User: The target is large ribosomal subunit protein bL9 from Planctomycetota.

Target sequence: MQVVLCQDVEKLGREGDLVEVADGYARNYLLPKQMATAVTPDALRRAEAARQGRRQREQEEMERVSRQAAMLDGFLCFVTARATERGHLFGSVGPQQVADELVASGFEGIRPANVNMDRHIEEVGDFQVEVMLHPEVRVQILVRVAAEQDEEE

Starting nanobody, numbered sequentially along the chain: QVQLQESGGGLVQAGGSLRLSCAASGSISSFEYTGWYRQAPGKQRELLASITSDGRTKYADSVKDRFTISRDNAKNTVYLQINSLKPEDTAVYYCNSIFLSRRRRAGQYWGQGTQVTVSS

Computed backbone of the complex, before any changes:
Amino acid sequence: MQVVLCQDVEKLGREGDLVEVADGYARNYLLPKQMATAVTPDALRRAEAARQGRRQREQEEMERVSRQAAMLDGFLCFVTARATERGHLFGSVGPQQVADELVASGFEGIRPANVNMDRHIEEVGDFQVEVMLHPEVRVQILVRVAAEQDEEE
Amino acid sequence: QVQLQESGGGLVQAGGSLRLSCAASGSISSFEYTGWYRQAPGKQRELLASITSDGRTKYADSVKDRFTISRDNAKNTVYLQINSLKPEDTAVYYCNSIFLSRRRRAGQYWGQGTQVTVSS
């Protein structure tokens, strides 16, 4: 039985897809729950509009992410922290500190979850850090951790 | 003490140009990074252009055809040439620079900003 999906259905398809399913699955699950609708000329027209709208939104999001990635790739993310004279931090620099600095530097919407670090930084220096802007878009930044200017322990 | 000062802003008619300057003063041994930013009222600060110590430049798509970042290391000054200005370019423009001092300590500095106003 063919149906048109009214929403994304895991392992089956996305909103607007025309899919072939078992008759019982359609009659007893998809159709009663309004997760799909019967194939009619009207339903096919709405499905095509839904697919076009989704494609447009996905393209716009990828364009936004790509512009952000172009500016962020190789960005020098400067973080100060308290450190000893030998450069060991009293605390550490982790994804939260990096994300906060990136947002302060104009990279809207970056969260700690986007910052991929195997371990926190515990010393002054330069560290390559990956930022995941999108499942398909990743960039490398340079995190520079420097001792606070006035005094070191 | 290192200080940054922006200059070159002002009132200009649409289609006009300005050259913004970000001059660093103090004891500086190397210049690592400068970014030019702008912030319009009620909007988030936007990175427009950047230049690194090796001369690599980057531009936001919104300005890449109209803005040019450059550097004069002898003067410790970074420039932003802003051409074909539009009313939507009206904002306070800031520079942010990272320097390495003679003691090999990195410092990050923001200027106070220079106002750019573009009239119709």
């Amino acid at each position: 039985m063919q149906v048109v999906l009214c929403q994304d259905v895991e392992k089956l398809g996305r909103e607007g897809d025309l899919v072939e399913v078992a008759d019982g699955y359609a009659r007893n699950y998809l159709l009663p729950k309004q997760m799909a609708t019967a194939v009619t000329p009207d339903a096919l027209r709405r499905a095509e509009a839904a697919r076009q709208g989704r494609r447009q939104r996905e393209q716009e999001e990828m364009e936004r992410v790509s512009r952000q990635a172009a500016m962020l790739d190789g960005f020098l993310c400067f973080v100060t922290a308290r450190a000893t004279e030998r450069g060991h931090l009293f605390g550490s620099v982790g994804p939260q500190q990096v994300a906060d600095e990136l947002v302060a530097s104009g990279f809207e919407g970056i969260r700690p979850a986007n910052v991929n670090m195997d371990r926190h930084i515990e010393e002054v220096g330069d560290f390559q850090v990956e930022v995941m802007l999108h499942p398909e878009v990743r960039v490398q930044i340079l995190v520079r951790v420097a001792a606070e200017q006035d005094e070191e322990e | 003490q290192v200080q940054l000062q922006e200059s070159g802003g002002g009132l200009v008619q649409a289609g006009g140009s300005l050259r913004l300057s970000c001059a660093a003063s103090g004891s500086i041994s190397s210049f690592e990074y400068t970014g030019w930013y702008r912030q319009a009222p009620g909007k988030q600060r936007e990175l427009l252009a950047s230049i690194t110590s090796d001369g690599r430049t980057k531009y936001a798509d919104s300005v890449k055809d109209r803005f040019t970042i450059s550097r004069d290391n002898a003067k410790n000054t970074v420039y932003l040439q802003i051409n074909s200005l539009k009313p939507e370019d009206t904002a306070v423009y800031y520079c942010n620079s990272i320097f390495l001092s003679r003691r090999r300590r990195a410092g990050q500095y923001w200027g106070q900003g220079t106002q750019v106003t573009v009239s119709s």

Reply: The structures and the effect of every substitution discussed here come from computer predictions, not from measurements.

User: Does Q108→F + Y109→L in the nanobody help or harm binding?

Reply: It harms predicted binding badly. Both positions are in CDR3. Q108 rests against the target's F78 and hydrogen-bonds to its E101, while Y109 hydrogen-bonds to its Q149. Phenylalanine and leucine side chains can make neither bond, which may be why the model finds no convincing placement for this design. The starting sequence remains the baseline.

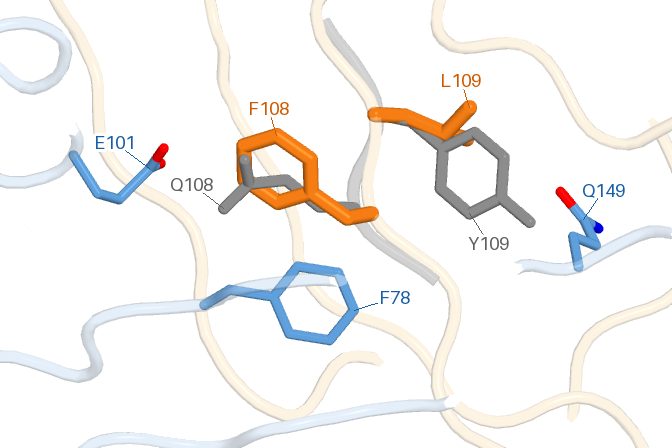
Q108→F + Y109→L laid onto the earlier pose, with old side chains in gray, new ones in orange and target residues F78, E101 and Q149 in blue. Throughout, dashed lines are the polar contacts of just the one model drawn; some don't hold up in repeat predictions, and the text doesn't count them.

User: Which direction does affinity move with R104→G + A106→P?

Reply: Upward, in the prediction. Within CDR3, position 104 has no consistent contact as either residue, and proline at 106 lies against the target's F78, as alanine does. The contacts therefore don't explain the gain. Proline may stiffen the loop beside that aromatic ring, or glycine may ease a turn, but the effects can't be separated. This design becomes the baseline.

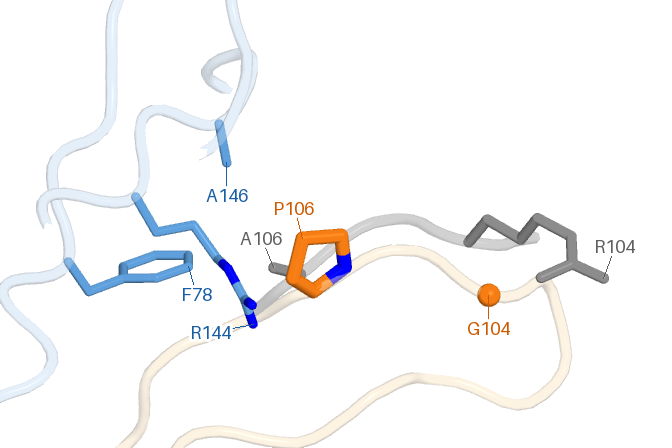
R104→G + A106→P, with target residues F78, R144 and A146.

User: Does K58→H + Q108→R make the nanobody bind better?

Reply: No, it is predicted to bind much worse, with no reliable docked arrangement. K58 in CDR2 hydrogen-bonds to the backbone of the target's A70 and D73, where a helix gives way to a loop. Lysine's long, positively charged side chain suits backbone carbonyls, and histidine may fall short of them. Arginine at 108 could in principle pair with the target's E101, but it is bulkier than glutamine. Either change could be responsible, and neither is kept.

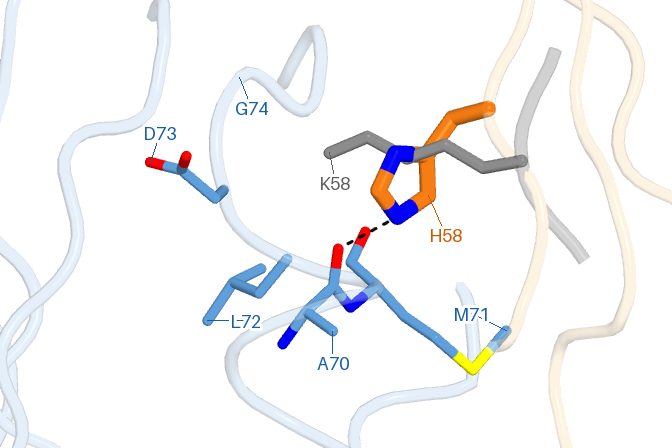
K58→H, with target residues A70, M71, L72, D73 and G74.

User: True or false: compared with the baseline, Y33→N + P106→K changes binding very little.

Reply: False; modelled binding deteriorates sharply. In CDR1, Y33 lies against the target's F75, whereas asparagine instead hydrogen-bonds to the backbone of its L76. K106 keeps proline's contact with F78 and adds a bond to that residue's backbone, contact with T80 and a salt bridge with E101.

However, the nanobody shifts. Its E32 moves onto the target's F78 and its Q108 bonds to S105, while its E32–R144 salt bridge and its framework contacts from Y37 to S105 and D61 to R67 disappear. The new bonds apparently don't repay those losses, so the baseline stays.

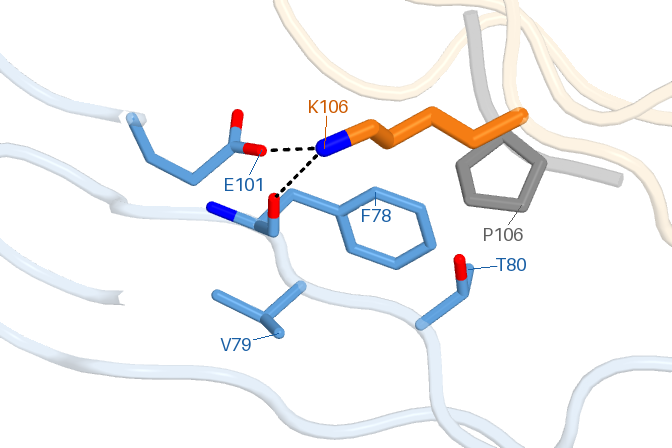
P106→K with the old binder laid onto the new pose, beside target residues F78, V79, T80 and E101.

User: Is binding stronger or weaker with Y33→V + I98→L?

Reply: Far weaker, as predicted, and the model cannot settle on a bound position. I98 in CDR3 sits against L76 and F78, a hydrophobic patch on a target strand. Leucine is similarly greasy but branches farther from the backbone, so it may fit differently. Valine at 33 may be too short to replace tyrosine against the target's F75. Both are dropped.

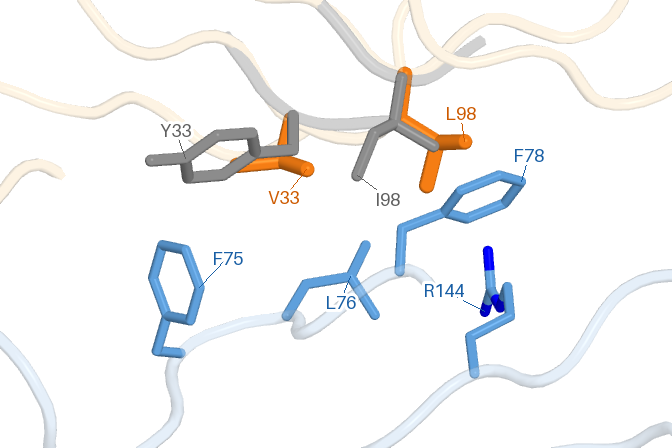
Y33→V + I98→L laid onto the earlier pose, with target residues F75, L76, F78 and R144.

User: Does Y59→S + I98→V affect binding?

Reply: It doesn't appear to; the prediction is about level with the baseline. Position 59 in CDR2 only grazes the target's M71 with either residue. V98 keeps isoleucine's contacts with the target's L76 and F78. Both side chains branch at the beta carbon, so valine plausibly preserves the shape that matters. With no gain, the baseline is unchanged.

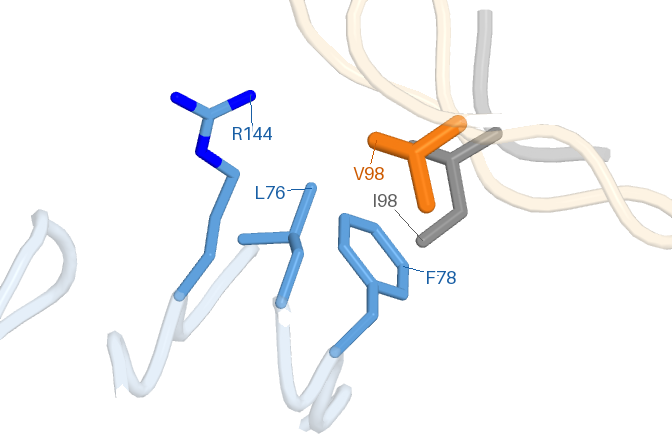
I98→V, with target residues L76, F78 and R144.

User: Tell me whether K58→M + I98→Y helps or harms.

Reply: It harms computed binding severely, leaving no dependable pose. Methionine approaches lysine's length but lacks the amino group that bonds to the target's A70 and D73 backbone. Tyrosine puts a large ring where compact isoleucine meets the target's L76 and F78. Lost bonds, crowding or both could account for this, and the design is set aside.

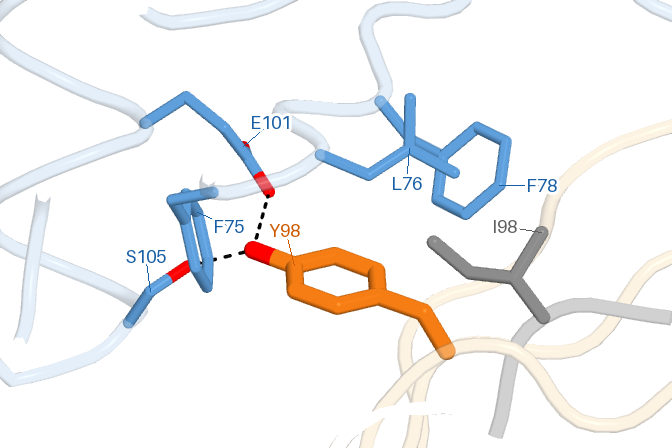
I98→Y, with target residues F75, L76, F78, E101 and S105.

User: Where does affinity go with Y33→F + Q108→Y?

Reply: Steeply downward, according to the model. F33 still touches the target's F75, and Y108 reproduces glutamine's contact with F78 and hydrogen bond to E101. The contacts offer no explanation for the drop: keeping the same partners does not guarantee an equally good fit. The baseline holds.

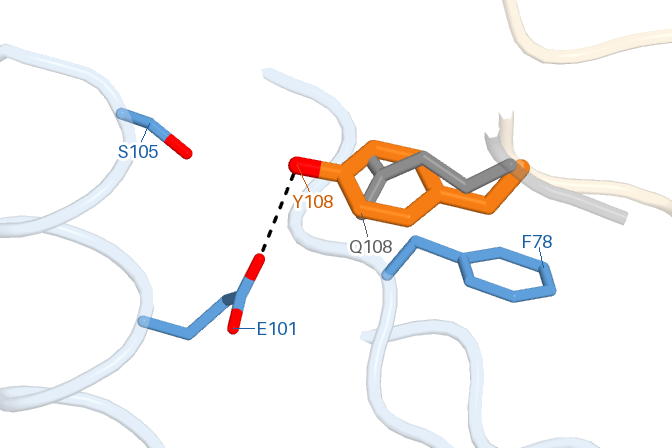
Q108→Y, with target residues F78, E101 and S105.

User: Does S29→F + Y33→Q give better binding?

Reply: Yes, predicted binding goes up. Position 29 in CDR1 makes no lasting target contact before or after. Q33 retains tyrosine's contact with the target's F75, and also lies against L76 and hydrogen-bonds to its backbone. Glutamine seems long enough to do both jobs, whereas asparagine in the earlier design makes the bond without the packing. That makes Q33 the likelier contributor, though it isn't tested alone. Both substitutions join the baseline.

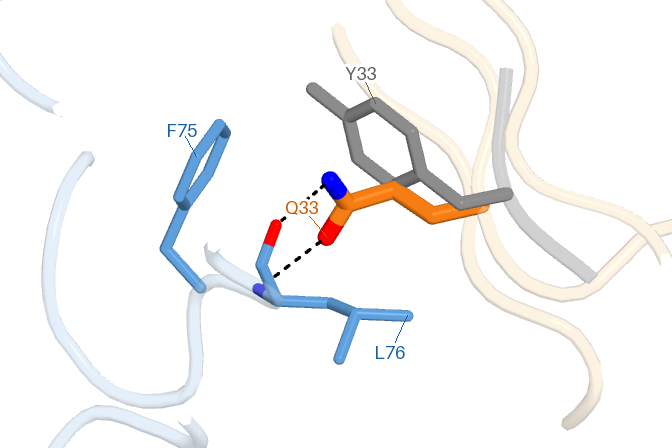
Y33→Q, with target residues F75 and L76.

User: True or false: Q33→Y + P106→A makes little difference.

Reply: False; predicted binding falls a long way. These substitutions restore the starting residues while leaving F29 and G104 in place. Y33 touches the target's F75 but gives up the packing and backbone bond at L76. P106 reaches both F78 and R144 of the target in this baseline, whereas alanine reaches only F78. At least one of Q33 and P106 thus seems to matter considerably, and both stay.

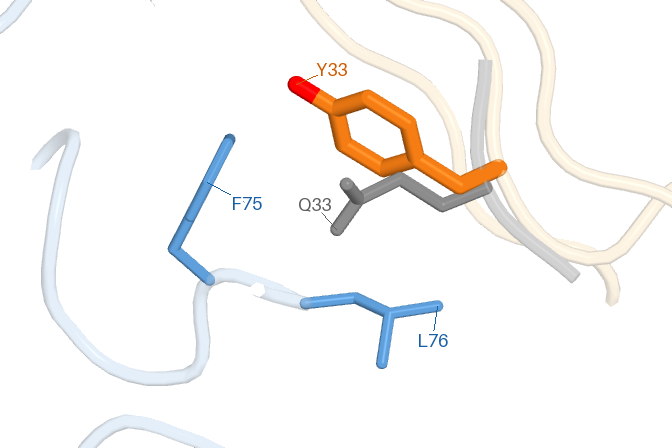
Q33→Y, with target residues F75 and L76.

User: Stronger or weaker with T52→S + F99→I?

Reply: Stronger, by the prediction. Neither position 52 in CDR2 nor 99 in CDR3 holds a steady contact with the target, before or after. Elsewhere, the framework's Q44 gains a hydrogen bond to the target's E108, and D61 loses a salt bridge with its R67. The smaller side chains may let the loops settle differently, but the contacts give no clear cause. This is the new baseline.

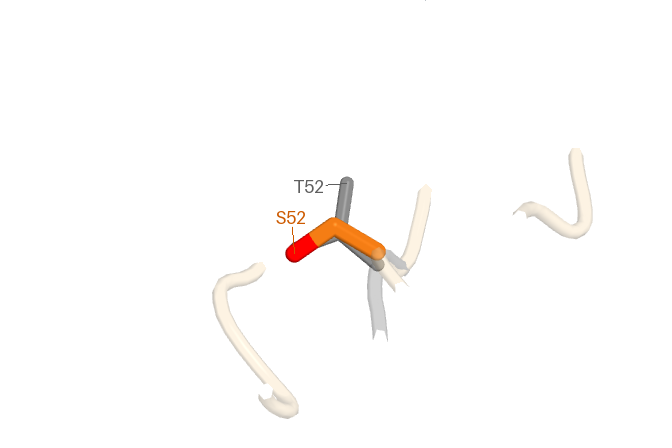
T52→S, with no target residue close enough to be drawn.

User: Does K58→N + I98→M have any effect on binding?

Reply: It seems to: modelled binding weakens greatly, and no trustworthy complex emerges. K58 lies along the target's M71 while bonding to the A70 and D73 backbone. Asparagine can donate hydrogen bonds, but it is shorter and uncharged. Methionine at 98 replaces a branched side chain with a long, flexible one that may sit less snugly on the target's L76 and F78. Neither is adopted.

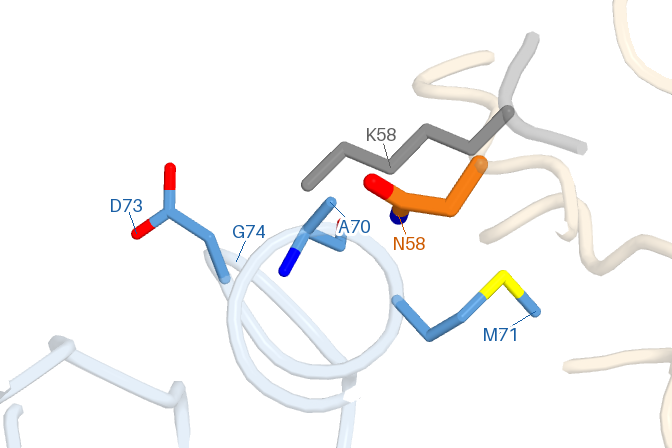
K58→N, with target residues A70, M71, D73 and G74.

User: Does Q33→N + K58→H help or harm?

Reply: It harms, heavily, in the prediction, and the nanobody's placement becomes uncertain. Both substitutions shorten a side chain that reaches the target's backbone, Q33 at L76 and K58 at A70 and D73. The replacements are still polar, so lost reach is a plausible cause, along with lysine's lost charge. The baseline keeps Q33 and K58.

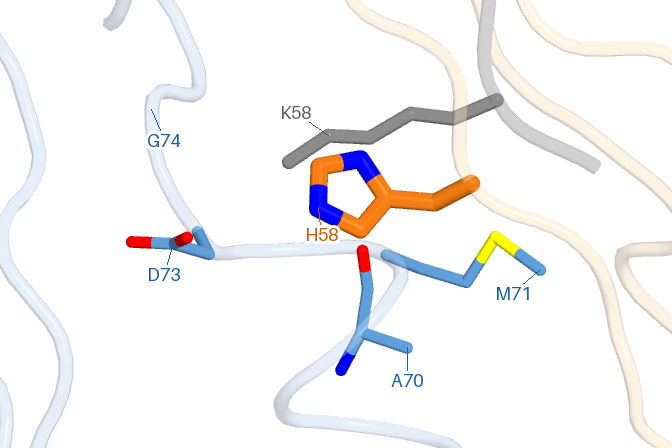
K58→H, with target residues A70, M71, D73 and G74.

User: Which way does affinity move with I98→F + R105→N?

Reply: Well downward, as computed. F98 still touches the target's F78 but loses L76. In the same loop, R105 only brushes the target's Q149, and asparagine only brushes E148 and Q149. Meanwhile, the nanobody's Q108 leaves F78 and E101 and bonds to the target's S105 instead. The larger ring at 98 may be disturbing its neighbors, though N105 can't be excluded as a cause. The baseline stands.

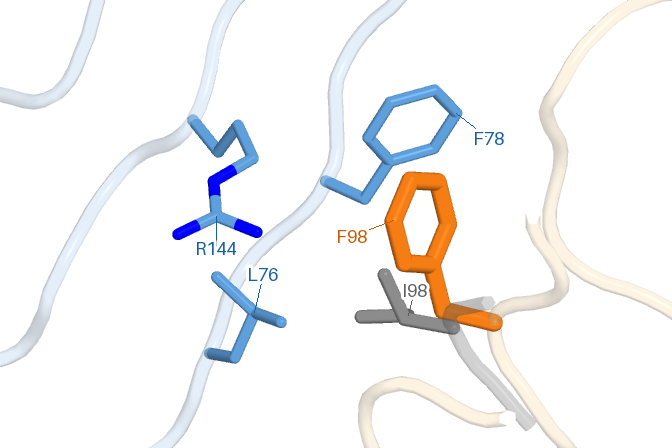
I98→F, with target residues L76, F78 and R144.

User: Does the nanobody bind better with E32→L + I98→L?

Reply: No, it is expected to bind far worse, and no credible pose is found. E32 in CDR1 forms a salt bridge with R144 on a target strand, which leucine cannot do. Leucine at 98 again alters the branching against the target's L76 and F78. Both designs containing L98 fare poorly, so the salt bridge can't take all the blame. Neither substitution carries forward.

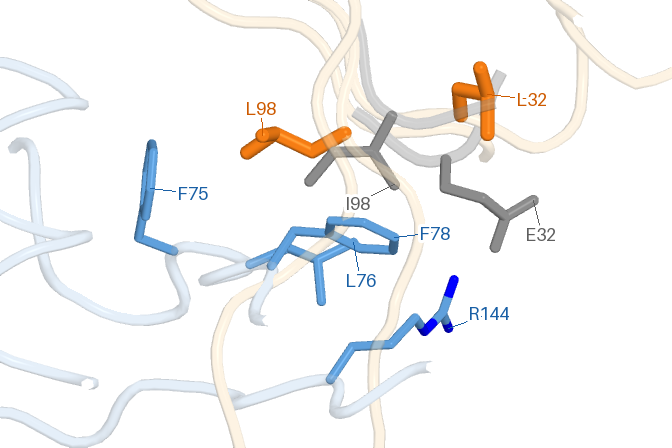
E32→L + I98→L laid onto the earlier pose, with target residues F75, L76, F78 and R144.

User: True or false: I98→M + P106→L leaves binding much as it is.

Reply: False; predicted binding worsens greatly. M98 keeps the contacts with the target's L76 and F78, and L106 touches its R144 as well as F78. Those contacts don't account for the loss. One possibility is that the more flexible side chains, and the loss of proline's backbone constraint, leave CDR3 less well shaped for this surface. The baseline is retained.

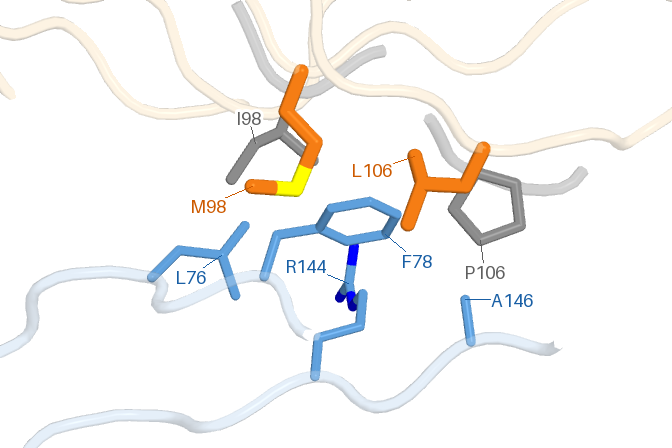
I98→M + P106→L, with target residues L76, F78, R144 and A146.

User: Which design is best overall, and what does this target want from a binder?

Reply: The best carries S29→F + Y33→Q + T52→S + F99→I + R104→G + A106→P. Its predicted binding is far better than the starting nanobody's, and its interface is modelled with confidence.

Final sequence: QVQLQESGGGLVQAGGSLRLSCAASGSIFSFEQTGWYRQAPGKQRELLASISSDGRTKYADSVKDRFTISRDNAKNTVYLQINSLKPEDTAVYYCNSIILSRRGRPGQYWGQGTQVTVSS

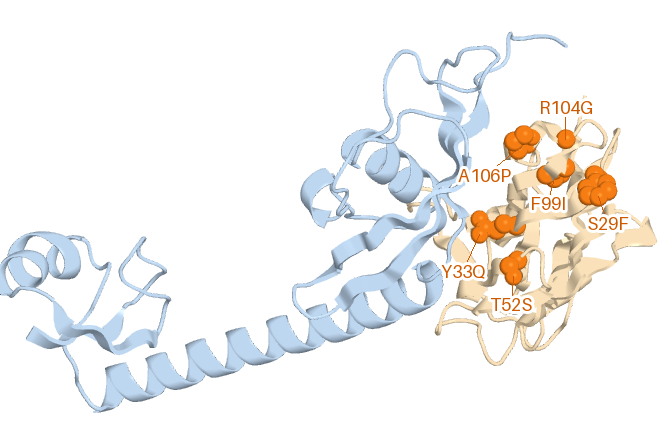
The whole final complex, with the target in pale blue, the binder in pale orange and side chains that differ from the start as orange spheres.

The predictions favor compact packing on the target's L76 and F78. At nanobody position 98, that means a beta-branched residue, isoleucine or apparently valine, supported by proline at 106 and by glutamine at 108, which also bonds to the target's E101.

Around that patch, they favor polar side chains with enough reach: Q33 for the target's F75 and L76 backbone, K58 for its M71 and the A70 and D73 backbone, and acidic E32 for its R144. The framework contributes too, with Y37 on the target's S105, Q44 on E108, L47 on M71 and F107, and D61 on R67, although none of these is varied.

The predictions disfavor leucine, methionine or aromatic rings at 98, replacing K58 or Q108, and gaining new bonds at the cost of the established pose. Because every design changes two residues together, these preferences are inferences rather than isolated effects.